The target is an S-protein homolog from Asteroideae.

Target sequence: MGKLLSLLVITLNLFYTNGLVANKDVTPLCFMSSYIIHIKSNVNNLMLHCQSKDDDLGPVTRNAGEEFDIRFCINVWRTTLFYCHFNWQSKHQMFDVFALKKKKVPEYCYARSFGKLDCYWWVKDDGFYVPLSNEHTPNNWVKRYDWE

Starting binder sequence: MKFELTPEEEAVLARFLRLARELAERLPDPERRDFVLDLIDDFDGDVILAYDIFGILMYFQVEDPPEGAEEAIREFMRVYARIAREWERKFEQ

Predicted starting complex, target first:
């Protein structure tokens, strides 16, 4: 028994001795990759309500320039999914802000440091945008959904 | 994932996934074993998937790692660290 938890022990020691501990980020400790979903608003009085199978994050309101962040570890079965309802003026929309498609990391997610990724959505008056690349310039966004 | 690996780095990943397969085959629960083996079989160079496969094996508490496991893990950590630093540099500029 005790002499062979060593896969975990080996890995923890290697993280520590090689300086791979994330010392500047406040991401949760995970066995798996961890994510921050950044939902940035370009409109005032945006209401969003995000949830997963296990977590209901409750309704929140954001104004232009503000952001709502969802921080999580993917589950061991890699089935973690977050979806959000959006309401603004008389418009609405609902979609998955995070899901592993064909067991791959979504194209709107980018590695920030060891095992940690950032995923980006930008909510504008004409729809919902994701980045085309890891650069955050204004011209590097593409509309993925319209308002309904 | 969205970055290129050198041939040396691809070899490191290949060695790491061979370790992951050996560890998965030691899992007593066939459902867990098959799940991990399927992820390994689906691997097509996505470093994040490789990272998660190893995390799954740690969570399933695989014991008695083979000789060379520490070195394979260390080599993989170096590859991942290089990639993460490249992404971090781009965002800071």
């Amino acid at each position: 028994m005790g002499k062979l938890l060593s896969l975990l022990v080996i890995t923890l020691n290697l993280f520590y001795t090689n300086g791979l501990v994330a010392n500047k980020d406040v991401t949760p400790l995970c066995f798996m990759s961890s994510y921050i979903i950044h939902i940035k608003s370009n409109v005032n009085n945006l209401m969003l309500h995000c949830q997963s199978k296990d977590d209901d994050l409750g309704p929140v309101t954001r104004n232009a320039g503000e952001e709502f962040d969802i921080r999580f570890c993917i589950n061991v079965w890699r089935t973690t999914l977050f979806y959000c309802h959006f309401n603004w003026q008389s418009k609405h929309q609902m979609f998955d802000v995070f899901a592993l498609k064909k067991k791959k990391v979504p194209e709107y997610c980018y590695a920030r440091s060891f095992g940690k990724l950032d995923c980006y959505w930008w909510v504008k008056d004409d729809g919902f945008y994701v980045p085309l690349s890891n650069e955050h310039t204004p011209n590097n966004w593409v509309k993925r959904y319209d308002w309904e | 994932m969205k970055f290129e690996l050198t041939p040396e780095e691809e070899a490191v990943l290949a060695r790491f996934l061979r370790l992951a397969r050996e560890l998965a085959e030691r899992l007593p629960d066939p459902e867990r074993r098959d799940f991990v083996l399927d992820l390994i079989d689906d691997f097509d160079g996505d470093v994040i998937l490789a990272y998660d496969i190893f995390g799954i094996l740690m969570y399933f508490q695989v014991e008695d790692p083979p000789e060379g496991a520490e070195e394979a893990i260390r080599e993989f950590m170096r590859v991942y660290a290089r990639i993460a630093r490249e992404w971090e540099r781009k965002f800071e500029q």

Every structure and effect described here rests on a computed prediction of the interface, not on a measurement.

## Step 1: D44Y

Q: How would binding to the target shift if the binder took on D44Y?

A: It would probably not shift. In a binder loop, D44 forms a salt bridge with target K104, whereas the uncharged tyrosine only grazes that lysine. The bridge thus seems dispensable. The starting design remains the template, the best design so far, on which the next replacement is made.

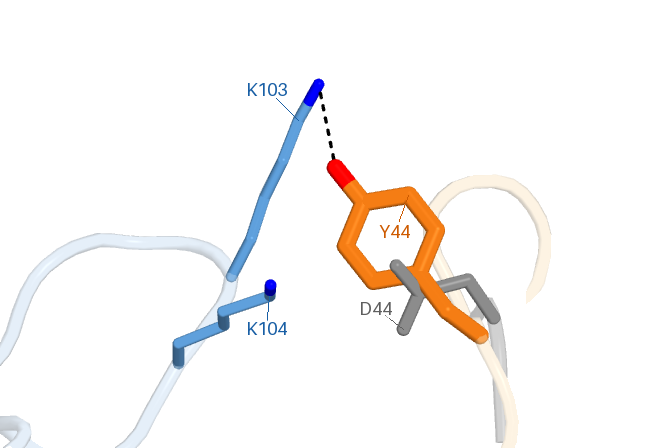
Binder D44Y beside target K103 and K104, with the old side chain in gray, the new one in orange and target residues in blue. Here and below, any dashes link polar atoms that lie close in one sampled model; the text goes by what most predictions agree on, which may be fewer bonds.

## Step 2: F35Y and I56T

Q: Is binding preserved, improved, or reduced following F35Y and I56T?

A: Improved, by prediction, and both replacements enter the template. In binder helix 2, Y35 still rests against target W77 and adds hydrogen bonds to the backbone of V76 and W77, which phenylalanine, lacking a hydroxyl, cannot offer. In helix 3, the smaller T56 only brushes target M32 and V76, where isoleucine packs. This step cannot separate the two effects.

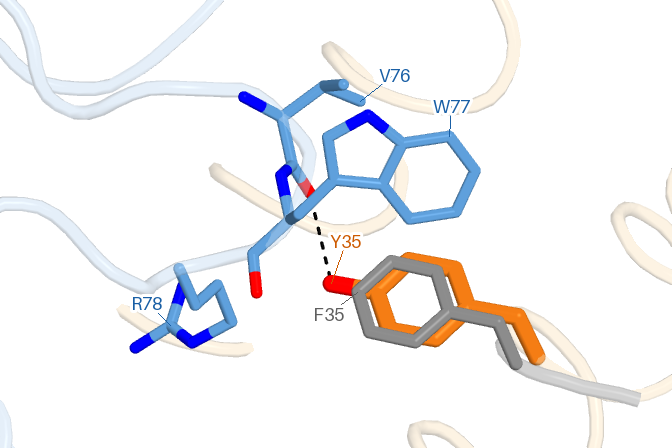
Binder F35Y with target V76, W77 and R78.

## Step 3: F91L

Q: Briefly: F91L and binding?

A: No predicted effect, so the template stays. In binder helix 4, F91 lies against target Y120, while leucine meets target N134 instead. Binder L39 also loses its packing with target K103. The aromatic ring at 91 appears unnecessary in this template.

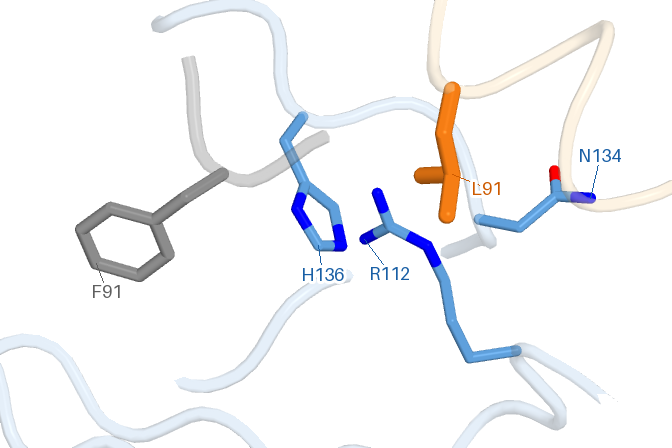
Binder F91L near target R112, N134 and H136, with the old binder laid onto the new pose.

## Step 4: A84D and W87F

Q: How would binding shift with A84D and W87F?

A: It would probably strengthen, and both helix 4 replacements are kept. D84 retains alanine's contact with target S113 and adds a hydrogen bond to the backbone of target F114, a role that suits a carboxylate. The smaller ring at 87 trades target Y110 for A111 and R112.

Elsewhere, binder Y51 and T56 gain packing on target M32, and binder I73 on target L7, while binder Y80 loses its hydrogen bond to the backbone of target G115. Either replacement, or both, could account for the gain.

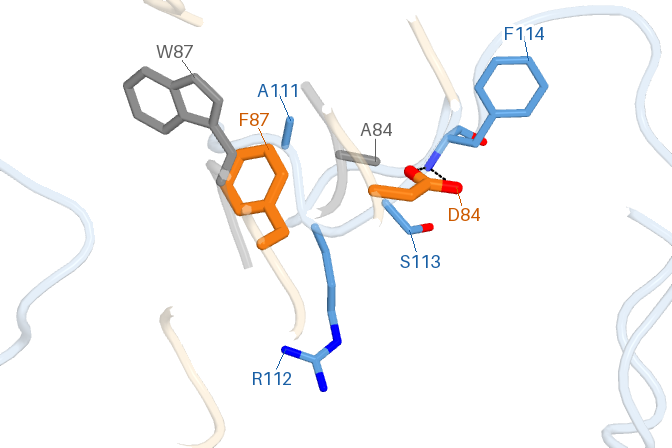
Binder A84D and W87F near target A111, R112, S113 and F114, with the old binder laid onto the new pose.

## Step 5: L39I

Q: Is binding preserved, improved, or reduced following L39I?

A: Reduced, by prediction, so L39 stays. This helix 2 leucine packs against target R78, but isoleucine only skims R78 and K103. Binder T56 and F60 also lose packing on target V76, and T56 on target M32, although binder E88 gains a salt bridge with target K24. Branching closer to the backbone may fit this spot less well.

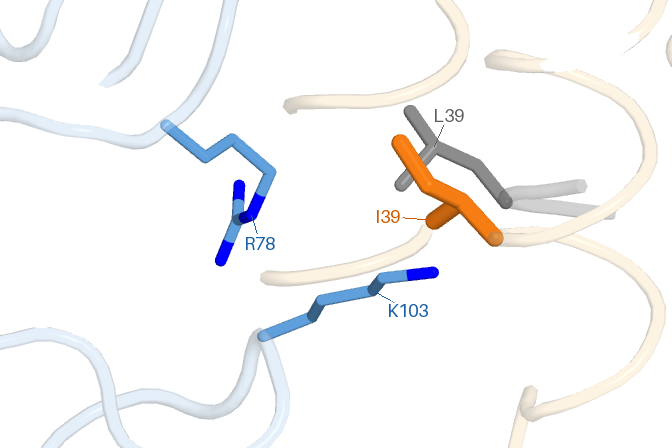
Binder L39I with target R78 and K103.

## Step 6: I48V

Q: In short, what does I48V do to binding?

A: No effect is predicted, and the template keeps I48. From binder helix 3, both side chains nestle against target V105 and L117, which suggests that isoleucine's extra carbon adds little here.

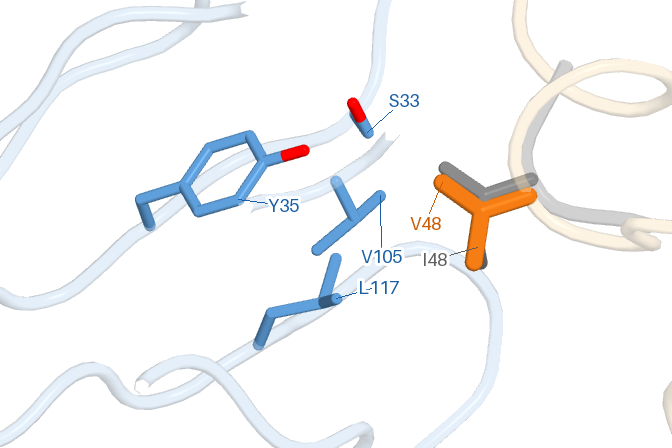
Binder I48V among target S33, Y35, V105 and L117.

## Step 7: V62A

Q: How would binding shift if the binder took on V62A?

A: It would probably strengthen, and A62 joins the template. In helix 3, the backbone of V62 hydrogen-bonds to that of target L7, whereas alanine only lightly touches target L4 and L7.

The pose moves: binder L23 leaves target L7, and binder F54 leaves target L7 and T11. Meanwhile binder R32, F87 and F91 gain packing on target W77, F114 and A111, respectively. The benefit plausibly comes from this resettling more than from alanine's own contacts.

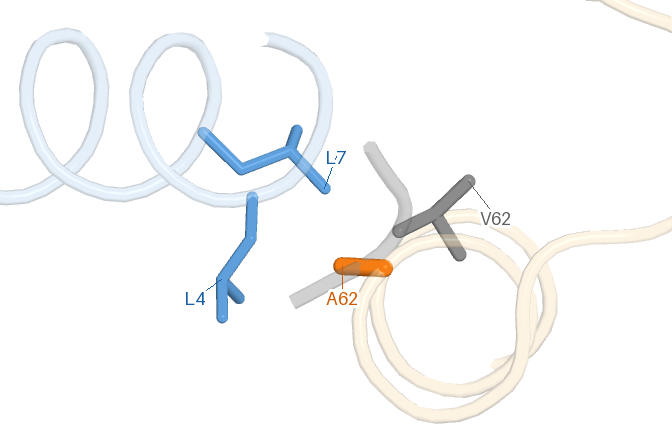
Binder V62A with target L4 and L7.

## Step 8: Y35F

Q: Is binding preserved, improved, or reduced following Y35F?

A: Preserved, by prediction, and the template keeps Y35. Phenylalanine still lies on target W77 but gives up the backbone hydrogen bonds and the packing on target V76. This hints that I56T matters in step 2, though the template has changed since then.

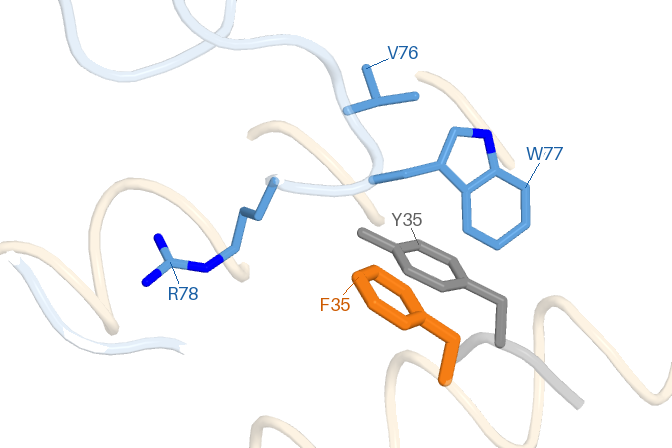
Binder Y35F with target V76, W77 and R78.

## Step 9: D38Q and V47D

Q: Briefly: D38Q plus V47D, and binding?

A: No predicted effect, so neither is kept. In binder helix 2, D38 forms a salt bridge with target K103, while glutamine finds no lasting partner. In helix 3, aspartate meets target F114 just as valine does. Both positions seem tolerant, unless opposing effects cancel.

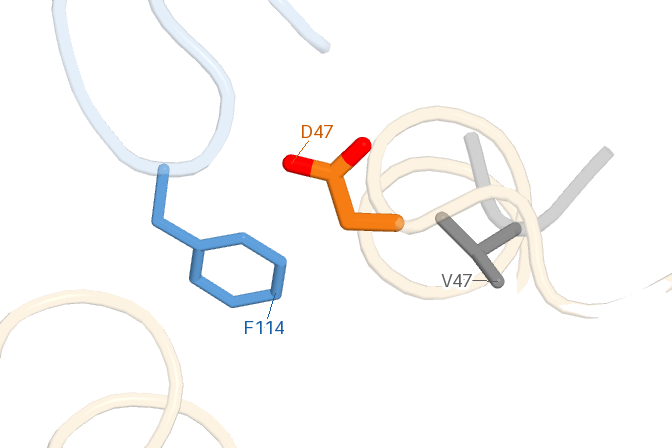
Binder V47D beside target F114.

## Step 10: Y80W

Q: How would binding shift with Y80W?

A: It would likely weaken, so Y80 stays. Either ring on binder helix 4 packs against target F114, but with tryptophan the pose changes and binder R32 loses target W77. The bulkier ring may nudge the binder out of a better fit.

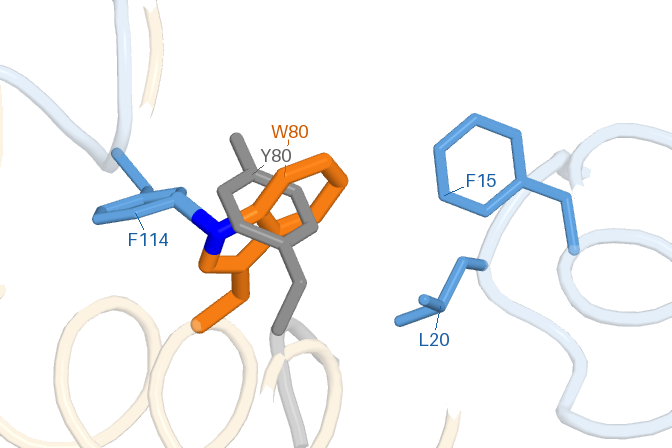
Binder Y80W near target F15, L20 and F114, with the old binder laid onto the new pose.

## Step 11: D46L and D52T

Q: Is binding preserved, improved, or reduced following D46L and D52T?

A: Greatly reduced, by prediction, and neither is kept. The variant cannot be placed reliably on the target, so its contacts are unknown.

In the template, loop residue D46 merely grazes target V105. By contrast, D52 in helix 3 packs against target M32 and R78, forms a salt bridge with R78, and hydrogen-bonds to the side chain and backbone of target S33. Neutral threonine cannot supply that bridge, making D52T the likelier cause, although it is not tested alone.

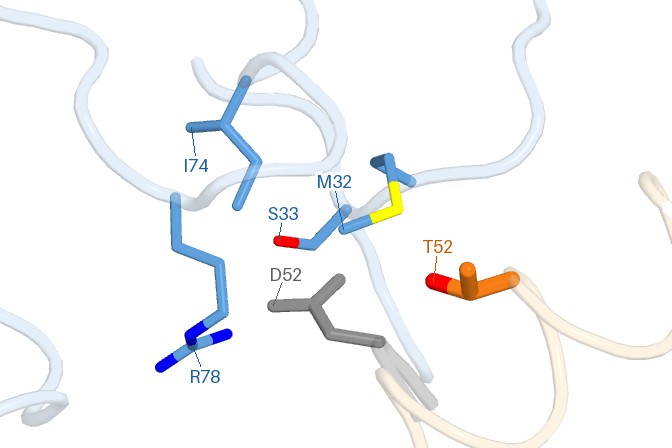
Binder D52T near target M32, S33, I74 and R78, with the variant laid onto the earlier design's pose.

## Step 12: I48V

Q: Briefly: I48V on the current template, and binding?

A: It is predicted to improve, and V48 is kept. Valine holds the same target partners as isoleucine, V105 and L117, so local contacts do not explain the gain. Farther away, binder F91 adds packing on target R112. The same replacement is neutral in step 6, before V62A, so its value may depend on the shifted pose.

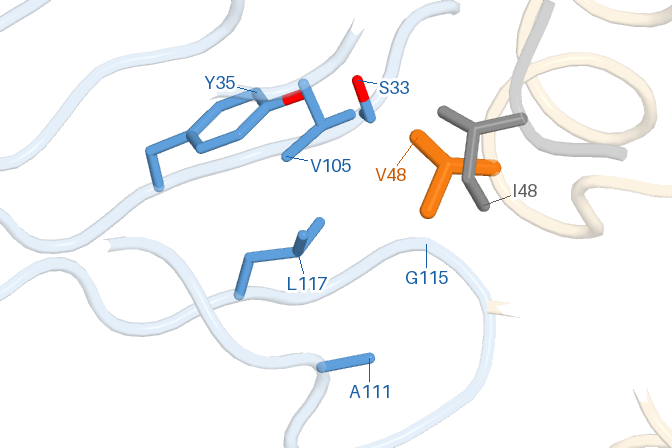
Binder I48V among target S33, Y35, V105, A111, G115 and L117.

## Step 13: V48L

Q: How would binding shift if the binder took on V48L?

A: It would likely weaken sharply, so V48 stays. Leucine keeps target L117 but loses V105, and the pose moves. Binder L39, M77 and E88 lose packing on target R78, I10 and F114, respectively. New contacts, including a salt bridge from binder D44 to target K104, apparently do not compensate. Since the equally large isoleucine is tolerated, shape seems to be the issue: valine and isoleucine branch beside the backbone, while leucine branches farther out.

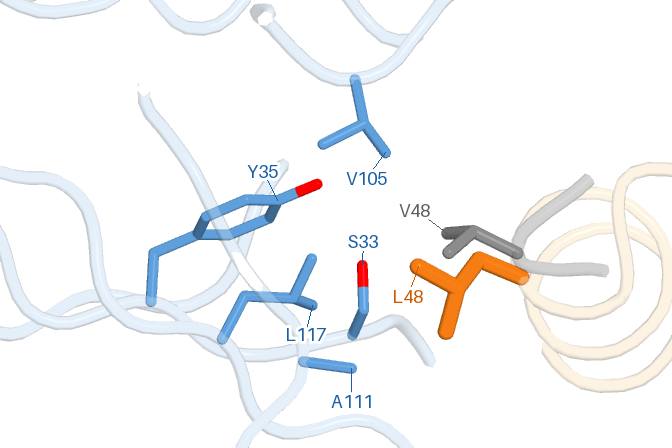
Binder V48L among target S33, Y35, V105, A111 and L117.

## Step 14: F87W

Q: Is binding preserved, improved, or reduced following F87W?

A: Preserved, by prediction, and the template keeps F87. In the present pose, either helix 4 ring leans on target F114. This points toward A84D as the useful replacement in step 4, but only tentatively, because the pose differs.

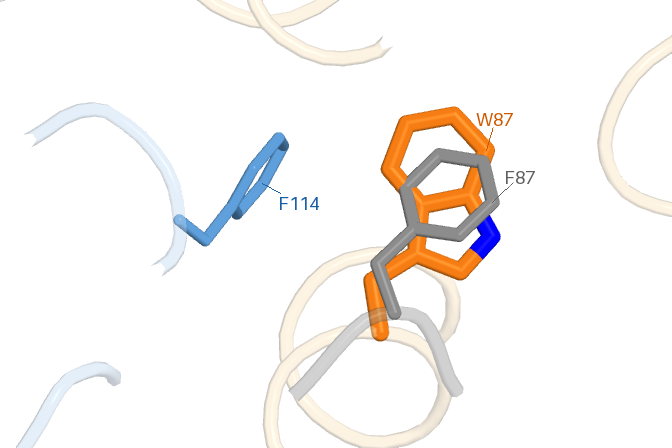
Binder F87W beside target F114.

## Step 15: G55N and E70Y

Q: In short, what do G55N and E70Y do to binding?

A: They are predicted to impair it severely, and neither is kept. In binder helix 3, G55 sits just within reach of target F31 and M32. Asparagine packs against F31 and hydrogen-bonds to its backbone, but the pose changes. Binder D42 loses its salt bridge with target K103, and binder D52 and M58 lose packing on target R78 and F31, respectively, while binder Y35 gains target R78 and K103.

Position 70, in helix 4, has no stable target contact with either side chain. Crowding at 55 is therefore the more plausible cause, though it is not isolated.

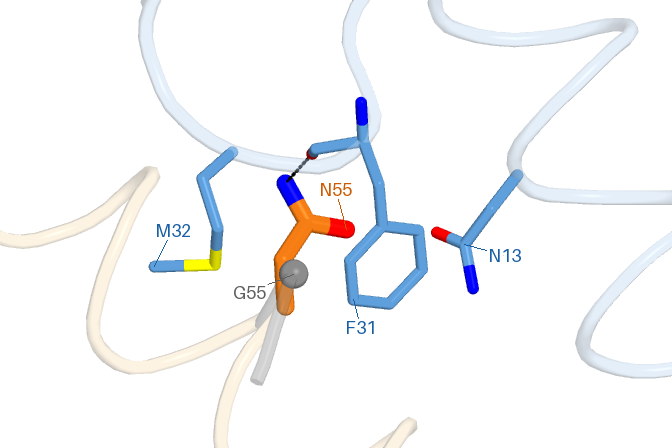
Binder G55N with target N13, F31 and M32.

## What the predictions favor

The best design carries F35Y, I48V, I56T, V62A, A84D and W87F. It is predicted to bind far better than the starting design, with a confidently modelled interface.

Final binder sequence: MKFELTPEEEAVLARFLRLARELAERLPDPERRDYVLDLIDDFDGDVVLAYDIFGTLMYFQAEDPPEGAEEAIREFMRVYARIDREFERKFEQ

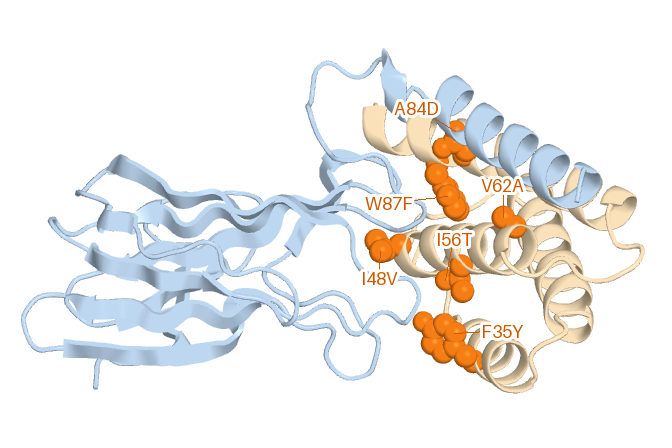
The whole final complex, with the target in pale blue, the binder in pale orange and side chains that differ from the start as orange spheres.

In binder helix 3, the predictions favor aspartate at 52 to engage target S33 and R78, and a compact valine at 48 against target V105 and L117. Small residues suit 62 and probably 55. Binder Y51, M58, Y59 and F60, none of them varied, supply aromatic and hydrophobic packing across target F31, M32, V76 and W77.

In helix 2, they favor leucine at 39 against target R78 and accept either tyrosine or phenylalanine at 35 against target W77. Binder D38 and D42 pair with target K103, though D38 seems replaceable. Helix 4 gathers around target F114, with tyrosine preferred at 80, aspartate possibly helpful at 84, and either tested ring acceptable at 87.

The predictions argue against leucine at 48, isoleucine at 39 and tryptophan at 80. With the doubt that paired replacements leave, they also argue against removing the charge at 52 or enlarging 55. Overall, they favor side chains whose shape keeps all three helices seated over ones that add a local contact at the expense of the wider fit.